# Mutating an antibody Fv against a PilZ domain-containing protein

The target, a PilZ domain-containing protein from Nitrospirota: MEGRKHTRFAVQLPVSFSGDQLSDGGTILNVSAEGCAITSDTVVGVAVYLQLTMQLREREEPVQVDLAAVRWVSKSRFGVEFIKIRPEEGERLKKFVKVLESTT

The starting Fv: VH: QVQLQESGPGLVKPSETLSLTCTVSGGSVSDSSYFWGWIRQPPGKGLEWIGSIFDPRDINYNPSLKSRVTISVDTSKNQFSLKMNSMTAADTAVYYCARQKFVIIDSYPGTLVFYLDYWGQGTLVTVSS VL: QSALTQPPSVSGAPGQRVAISCTGSSANIRGGKSIHWYQQLPRTAPKLLIYGNSKRPSGVPDRFSGSQSGTSASLVITGLQPEDEADYFCQSNDGSAGGLVFGTGTKVTVL

Here is the predicted structure of the unmutated complex.
């Protein structure tokens, strides 16, 4: 019940994620302005920090999240909260989420 | 230029709790570009990371110490603090606070790394019975 | 069992080249891709010397250089000077808890 302040929208979008000793790709299953759920063949741990590169639109540069924290892991899926995102990247993300809101 | 200064007692009795504070000047503990860390060094020995804090939701602890360590931040005083319970002689060390930077190195997709770009002068804590 | 092993000591005469290795374990830390280095002068706090394997912060002389290959990294000091006599520590991330792992430390002695 408690926990989420913003609706997550179902998607299937490419993502790359990396840390110091971890780099791989996956699929974003849902997204909001504050976080996303990812499925990947690579299993990550809770409290791991990642950089994300999210391909939200085919014809645009990927959106970068400079710091994201893994909050949960379930089998091949994990959820992250976006901790640090540059203002320009954040505005691109917010605009994308608003488009999802209007089409859902 | 950021400066960090440790403060707290230099002598702690066995089984008691150590409490240290790091005062930050020339910068802000709430700066979203940094974590704030505690490191210790037993006399004549190597460095051991204790833990780091970004904010109350994002605190990381050395697993070997996690059960007895609490790190906190006080933004109104521009300070962060270390509490370590159940001190023993093995905990005698110089304790440092430090600023922990996170950066992305290399080109896309890049690599996220953490390192300590500024350190306090350190404070010796002796555990003696 | 430390994840990062360094030789306990190295020595050289003024003007010489010394190298300090920092070796990870594939069983503990795969890759060792990002190694940072700190210099600790006697009775002082550590100071950042190299980050991201080879990058020098402003004010660090270019006679200090770093490199990394596989699970090993190296700090090289050329033109060794008396003021370089210090302890040197490498550092990596453990990745699982956002933590920092330090090497065992190397004392450099200038003869």

Antibody residues carry the prefix H: (heavy) or L: (light), and unprefixed residues belong to the target. Numbering is sequential along each chain.

The site combined a strand surface, including Tyr49, Leu67 and Ile83, with a loop around Asp20. Charged Arg71, Glu81 and Lys84 also lay on the strands. Initially, H:Phe35, H:Phe102, H:Leu112 and H:Phe114 covered the Tyr49 and Leu67 patch, while CDR-H2 faced Arg71, Glu81 and Ile83.

All structures and binding effects here were computed from a model's assessment of the interface, not measured.

## Variant 1: H:Asp58→His

Following H:Asp58→His, the antibody was predicted to bind far more tightly than the starting design.

The CDR-H2 aspartate had formed a salt bridge with Arg71 and a hydrogen bond to Tyr49. Histidine instead hydrogen-bonded to Glu81 and rested against Ile83, and H:Arg57 no longer crowded the like-charged Arg71. A largely neutral, polar ring plausibly suited this mix of acidic, basic and nonpolar neighbours better than a carboxylate. This variant became the running best.

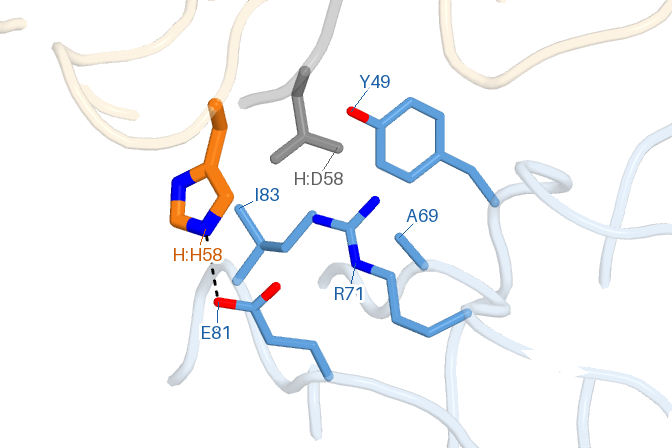
H:Asp58→His, with the old side chain gray, the new one orange, and target residues Tyr49, Arg71, Glu81 and Ile83 blue. In every panel, a dashed line is a polar contact in that particular model; the description keeps to bonds found in a majority of the models.

## Variant 2: H:Phe102→Leu, L:Gly98→Asp

For this pair, the computed verdict was strongly unfavorable.

In CDR-H3, phenylalanine had spanned Leu67 and Lys84, whereas leucine reached only Leu67. The CDR-L3 glycine had grazed Tyr49, and aspartate found no lasting partner. Either reduced packing or the unpaired charge could have been responsible.

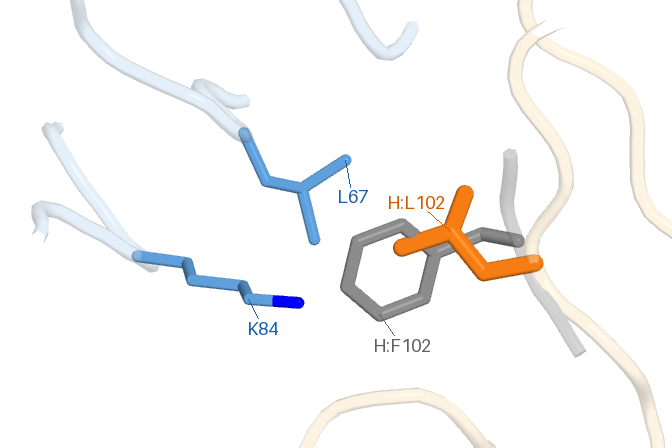
H:Phe102→Leu beside Leu67 and Lys84.

## Variant 3: H:Ser32→Asp, H:Ser33→Asp, H:Phe54→Leu

These mutations were expected to make the antibody a much less potent binder than the running best.

Both CDR-H1 aspartates formed salt bridges with Lys84, where the serines had made uncharged contacts. Leucine, however, only brushed Ile83, which phenylalanine had covered. Lost packing or the cost of placing acids side by side may have outweighed the charge pairing.

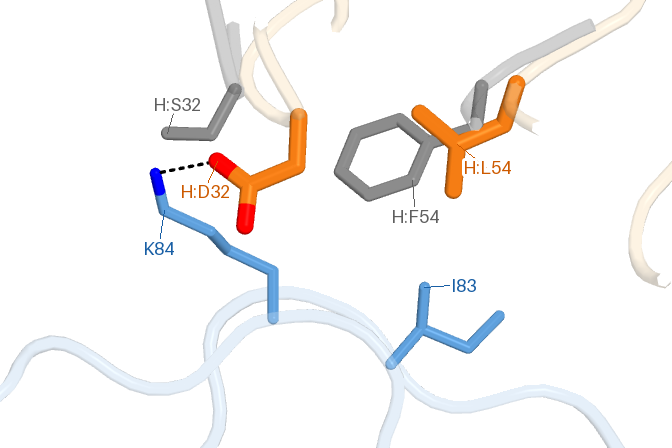
H:Ser32→Asp and H:Phe54→Leu with Ile83 and Lys84.

## Variant 4: H:Ser33→Thr, H:Thr111→Lys, H:Leu112→His

Versus the running best, this variant was modelled as a far weaker binder.

H:Leu112 had nestled among Gly19, Tyr49 and Leu50, with H:Thr111 against Asp20 and Gln21 and H:Ser33 skimming Lys84. The mutant could not be placed reliably, so its contacts were unknown. Losing a hydrophobic anchor in CDR-H3 was one possible cause.

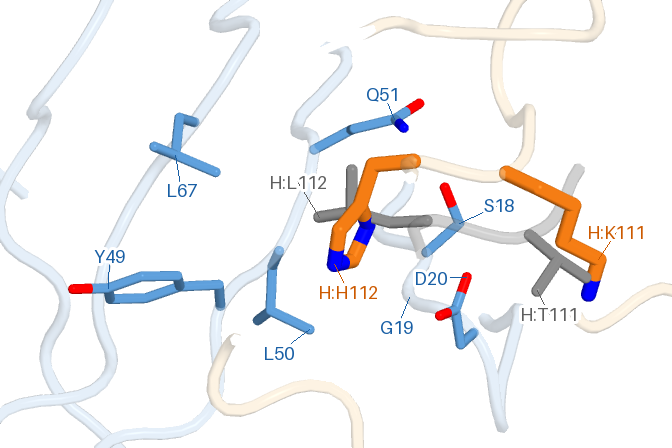
H:Leu112→His and H:Thr111→Lys near Gly19, Asp20, Tyr49 and Leu50.

## Variant 5: H:Phe54→Met

After H:Phe54→Met, predicted binding was less tight.

Methionine kept the contact with Ile83. Elsewhere, H:Ser32 let go of Lys84 and H:Leu112 lost its backbone bond to Gly19, although packing was gained at Tyr49 and Leu67. The rigid ring may have supported the surrounding interface better than a flexible chain.

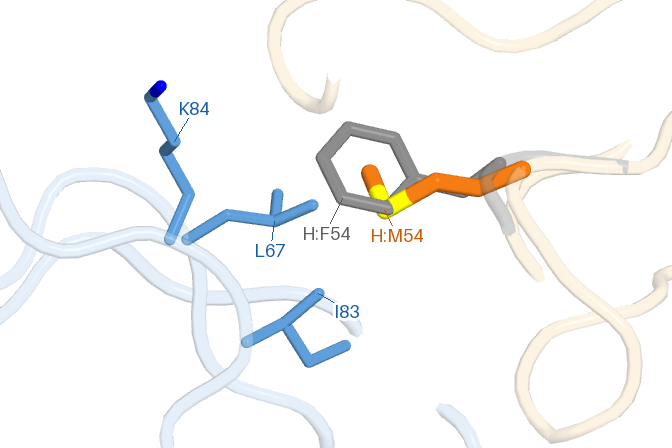
H:Phe54→Met with Leu67, Ile83 and Lys84.

## Variant 6: H:Ile104→Thr, L:Asn93→Arg, L:Ser96→Asn

Taking these mutations together, the predicted effect on binding was favorable.

In CDR-L3, L:Ser96 had scarcely reached Ala47. Asparagine lay against Leu22 and Val48, hydrogen-bonded to the Asp20 backbone and paired its own backbone with that of Tyr49. L:Arg93 also bonded to the Tyr49 backbone, replacing a faint Asp20 contact, while H:Thr104 made less contact with Gln51 than isoleucine had. Closer engagement by CDR-L3 was the likeliest explanation, though no mutation was tested alone. All three were carried forward.

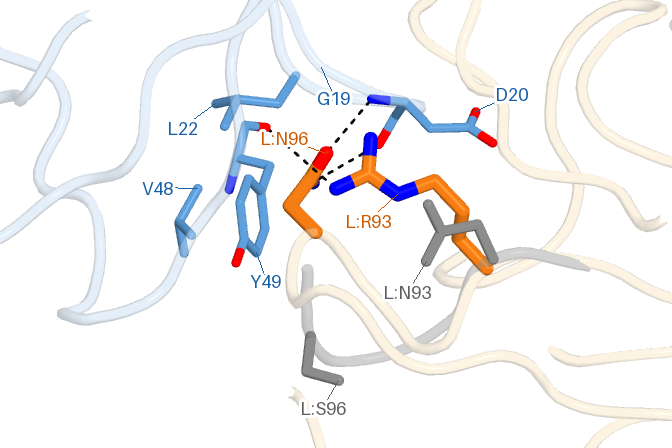
L:Ser96→Asn and L:Asn93→Arg near Asp20, Leu22, Val48 and Tyr49, with the old binder laid onto the new pose.

## Variant 7: H:Ser32→Asp, L:Ser34→Thr

This pair was predicted to render the antibody more potent at binding the target.

H:Asp32 turned a hydrogen bond to Lys84 into a salt bridge with close packing. In CDR-L1, threonine hydrogen-bonded through backbone and side chain to Asp20, which serine had only grazed. Both plausibly gave a charged target residue a better partner, and both joined the running best.

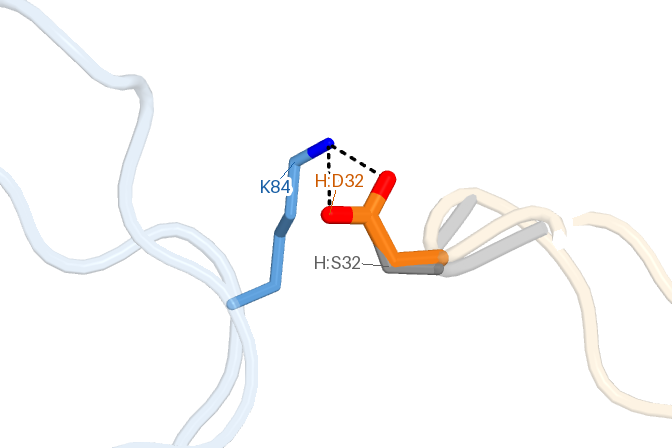
H:Ser32→Asp beside Lys84.

## Variant 8: H:Asn60→Tyr, L:Lys33→Arg

Against the running best, this variant was computed to be much the weaker binder.

Tyrosine stayed against Tyr49 but exchanged asparagine's hydrogen bond there for one to Arg71. Arginine lost lysine's packing and backbone bond at Asp20, merely skimming the loop. H:Leu112 and H:Phe114 also came away from Leu67, suggesting that the larger residues disturbed the central fit.

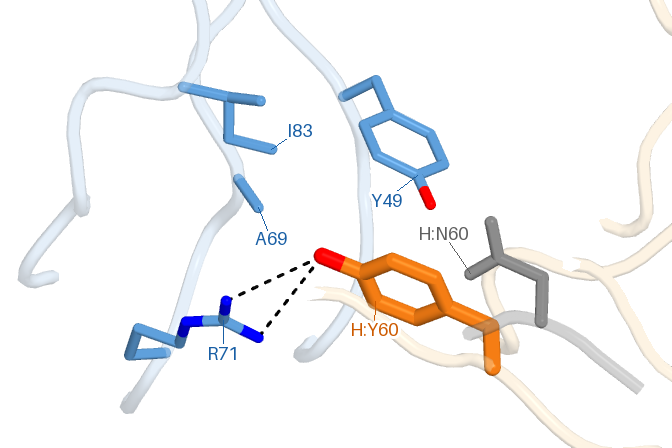
H:Asn60→Tyr among Tyr49, Ala69, Arg71 and Ile83.

## Variant 9: H:Asn60→Thr, L:Thr34→Pro, L:Arg93→Thr

Following these mutations, the antibody was expected to bind far less tightly.

H:Thr60 retained the hydrogen bond to Tyr49 without the packing. Proline, which has neither a hydroxyl nor a backbone NH, lost the bonds to Asp20. L:Thr93 lay against Asp20 instead of reaching the Tyr49 backbone. The depleted light-chain network probably contributed.

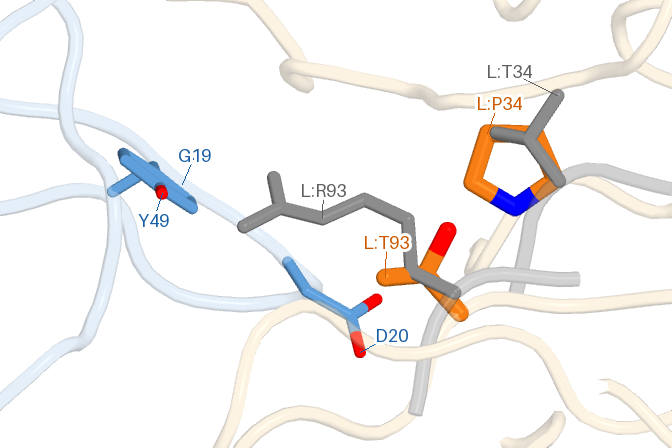
L:Arg93→Thr and L:Thr34→Pro with Gly19, Asp20 and Tyr49.

## Variant 10: H:Thr111→Asn

For H:Thr111→Asn, the modelled verdict was unfavorable.

Asparagine traded threonine's packing against Asp20 for a hydrogen bond to the Gln21 backbone, and neighbouring H:Leu112 lost Leu67. The branched threonine may have helped seat CDR-H3 in a way the new bond could not replace.

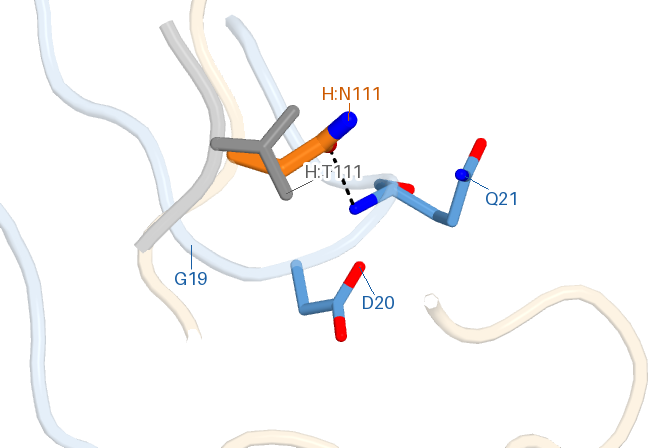
H:Thr111→Asn beside Gly19, Asp20 and Gln21.

## Variant 11: H:Phe54→Leu, H:Phe102→Val, L:Asn96→Leu

Together, these mutations sharply reduced predicted binding potency.

H:Leu54 hardly reached Ile83, and H:Val102 kept Leu67 but lost Lys84. L:Leu96 preserved backbone pairing with Tyr49 and lay against Gly19, Asp20 and Val48, but lacked asparagine's hydrogen bond to Asp20. Shrinking the aromatics and removing the amide may each have cost something.

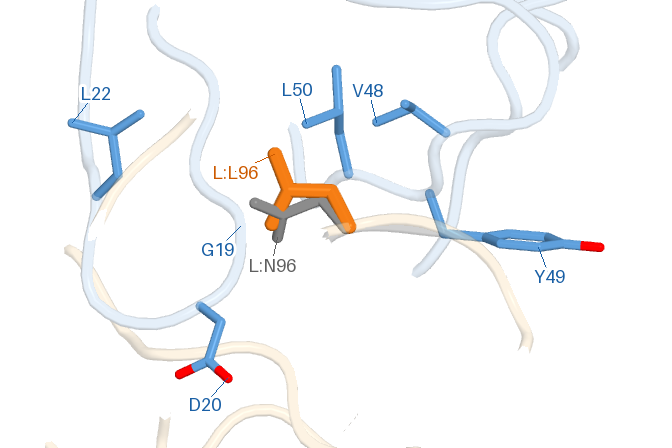
L:Asn96→Leu near Gly19, Asp20, Leu22, Val48 and Tyr49.

## Variant 12: H:Phe102→Asp, H:Leu112→Lys, L:Ala97→Val

Compared with the running best, this variant was predicted to be a far weaker binder.

H:Phe102 and H:Leu112 had both covered Leu67, while L:Ala97 lightly touched Ala47 through Tyr49. No dependable bound arrangement emerged for the mutant. Charges were presumably poor substitutes here, since burying them against nonpolar groups strips away their water without compensation.

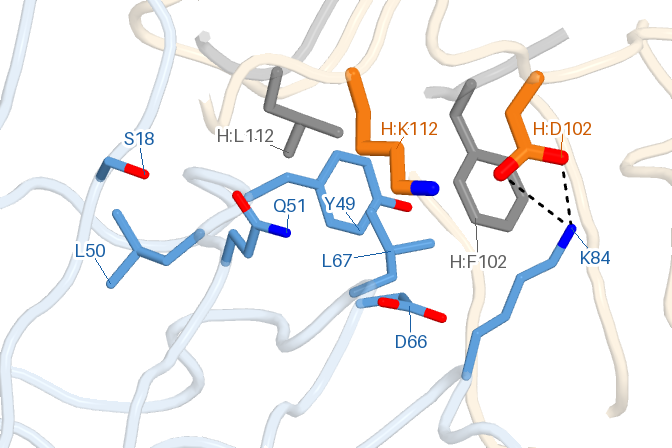
H:Leu112→Lys and H:Phe102→Asp with Tyr49, Leu50, Leu67 and Lys84.

## Variant 13: H:Thr104→Gly, H:Leu112→Gln, L:Arg93→Val

With these mutations, modelled binding became much looser.

Glycine gave up threonine's contact with Gln51. H:Gln112 leaned on Gln51, abandoning leucine's place among Gly19, Tyr49, Leu50 and Leu67. L:Val93 lost the bond to the Tyr49 backbone and only brushed Asp20. Both CDR3 loops thus appeared to lose their hold.

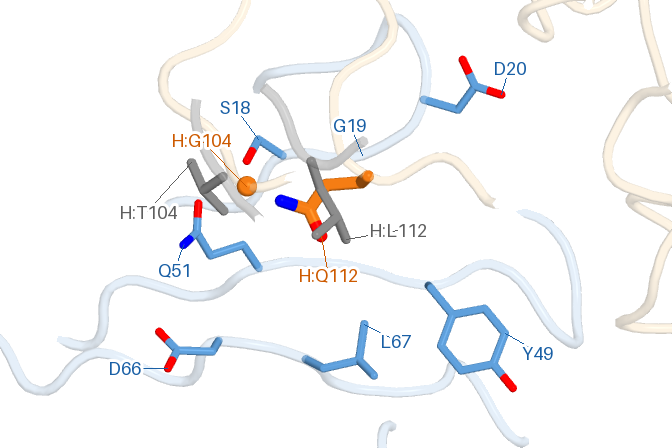
H:Leu112→Gln and H:Thr104→Gly near Gly19, Tyr49, Gln51 and Leu67.

## Variant 14: L:Gly98→Tyr

Looking at L:Gly98→Tyr, the computed verdict was neutral.

Where glycine had grazed Ala47 and Tyr49, tyrosine spread over both, plus Val48, Ala69 and Arg71, and hydrogen-bonded to Arg71 and the Val70 backbone. Meanwhile, H:His58 lost its Glu81 bond and H:Asn60 its Tyr49 packing. Gains and losses may have cancelled, and the mutation was not kept.

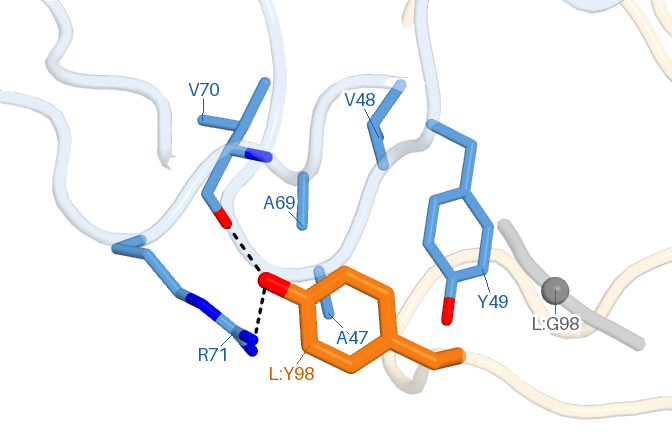
L:Gly98→Tyr with Ala47, Val48, Tyr49, Ala69, Val70 and Arg71.

## Variant 15: H:Arg57→Trp, H:Phe102→Ile, L:Gly98→Leu

This combination was expected to leave the antibody far less potent at binding.

Tryptophan removed a positive charge near Lys5 but made only glancing contact with Arg71. L:Leu98 settled against Tyr49. H:Ile102 held Leu67 without reaching Lys84, so the missing aromatic ring was again a suspect.

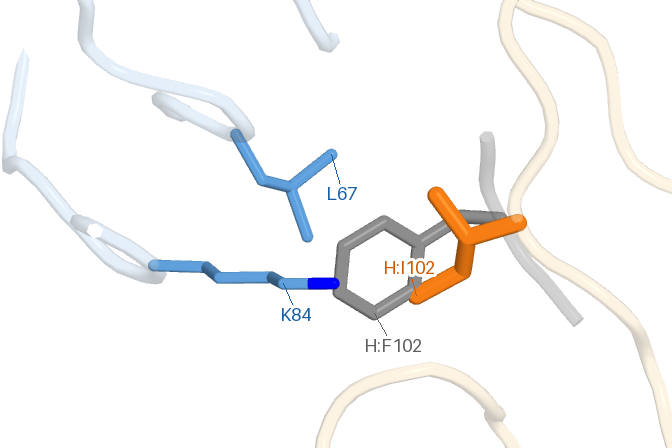
H:Phe102→Ile beside Leu67 and Lys84.

## Variant 16: H:Asp32→Ser, H:Phe54→Leu, H:Arg57→Lys

Versus the running best, this variant was predicted to be about an equally good binder.

Serine replaced the Lys84 salt bridge with a hydrogen bond, and leucine this time stayed against Ile83. H:Lys57 avoided Lys5 and just touched Arg71. Relief of repulsion may have offset the lost salt bridge, or each change may have mattered little. The running best was retained.

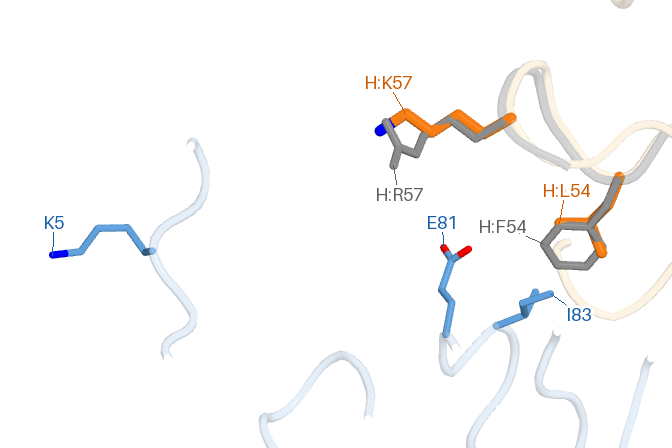
H:Arg57→Lys and H:Phe54→Leu with Lys5, Glu81 and Ile83.

## The resulting design

The best design overall: VH: QVQLQESGPGLVKPSETLSLTCTVSGGSVSDDSYFWGWIRQPPGKGLEWIGSIFDPRHINYNPSLKSRVTISVDTSKNQFSLKMNSMTAADTAVYYCARQKFVTIDSYPGTLVFYLDYWGQGTLVTVSS VL: QSALTQPPSVSGAPGQRVAISCTGSSANIRGGKTIHWYQQLPRTAPKLLIYGNSKRPSGVPDRFSGSQSGTSASLVITGLQPEDEADYFCQSRDGNAGGLVFGTGTKVTVL

It carried H:Ser32→Asp, H:Asp58→His, H:Ile104→Thr, L:Ser34→Thr, L:Asn93→Arg and L:Ser96→Asn. Its interface was modelled with confidence, and its predicted binding was far better than at the start.

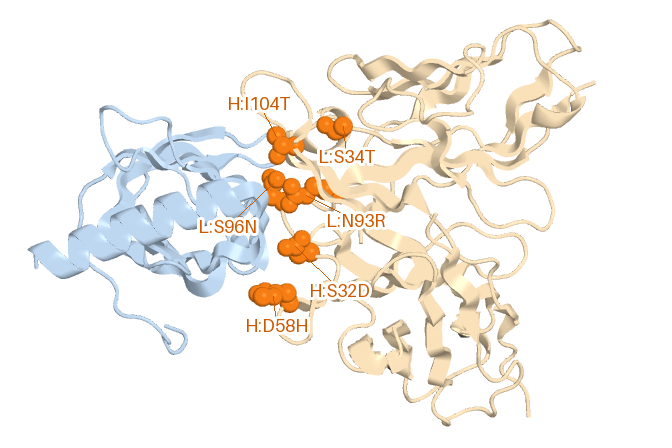
The final complex, with the target pale blue, the antibody pale orange and the mutated side chains as orange spheres.

## What this target wants from a binder

The predictions favored a hydrophobic centre over Tyr49 and Leu67, supplied by H:Phe35, H:Phe102, H:Leu112 and H:Phe114. Every variant replacing H:Phe102 or H:Leu112 fared far worse, although each carried other mutations.

Near Glu81 and Ile83, histidine at H:58 gave the only gain traced to a single mutation. At H:54, phenylalanine beat methionine, and leucine was tolerated in one combination. An acid at H:32 complemented Lys84 but did not appear essential.

Along the Asp20 loop and Tyr49 backbone, the predictions favored hydrogen-bonding residues as a group: L:Lys33, L:Thr34, L:Arg93 and L:Asn96. They also preferred threonine to asparagine at H:111.

They argued against polar or charged residues at H:112, smaller side chains at H:102, and combinations that dismantled the light-chain hydrogen bonds. Extra bulk at L:98 brought no predicted benefit, even when it added contacts.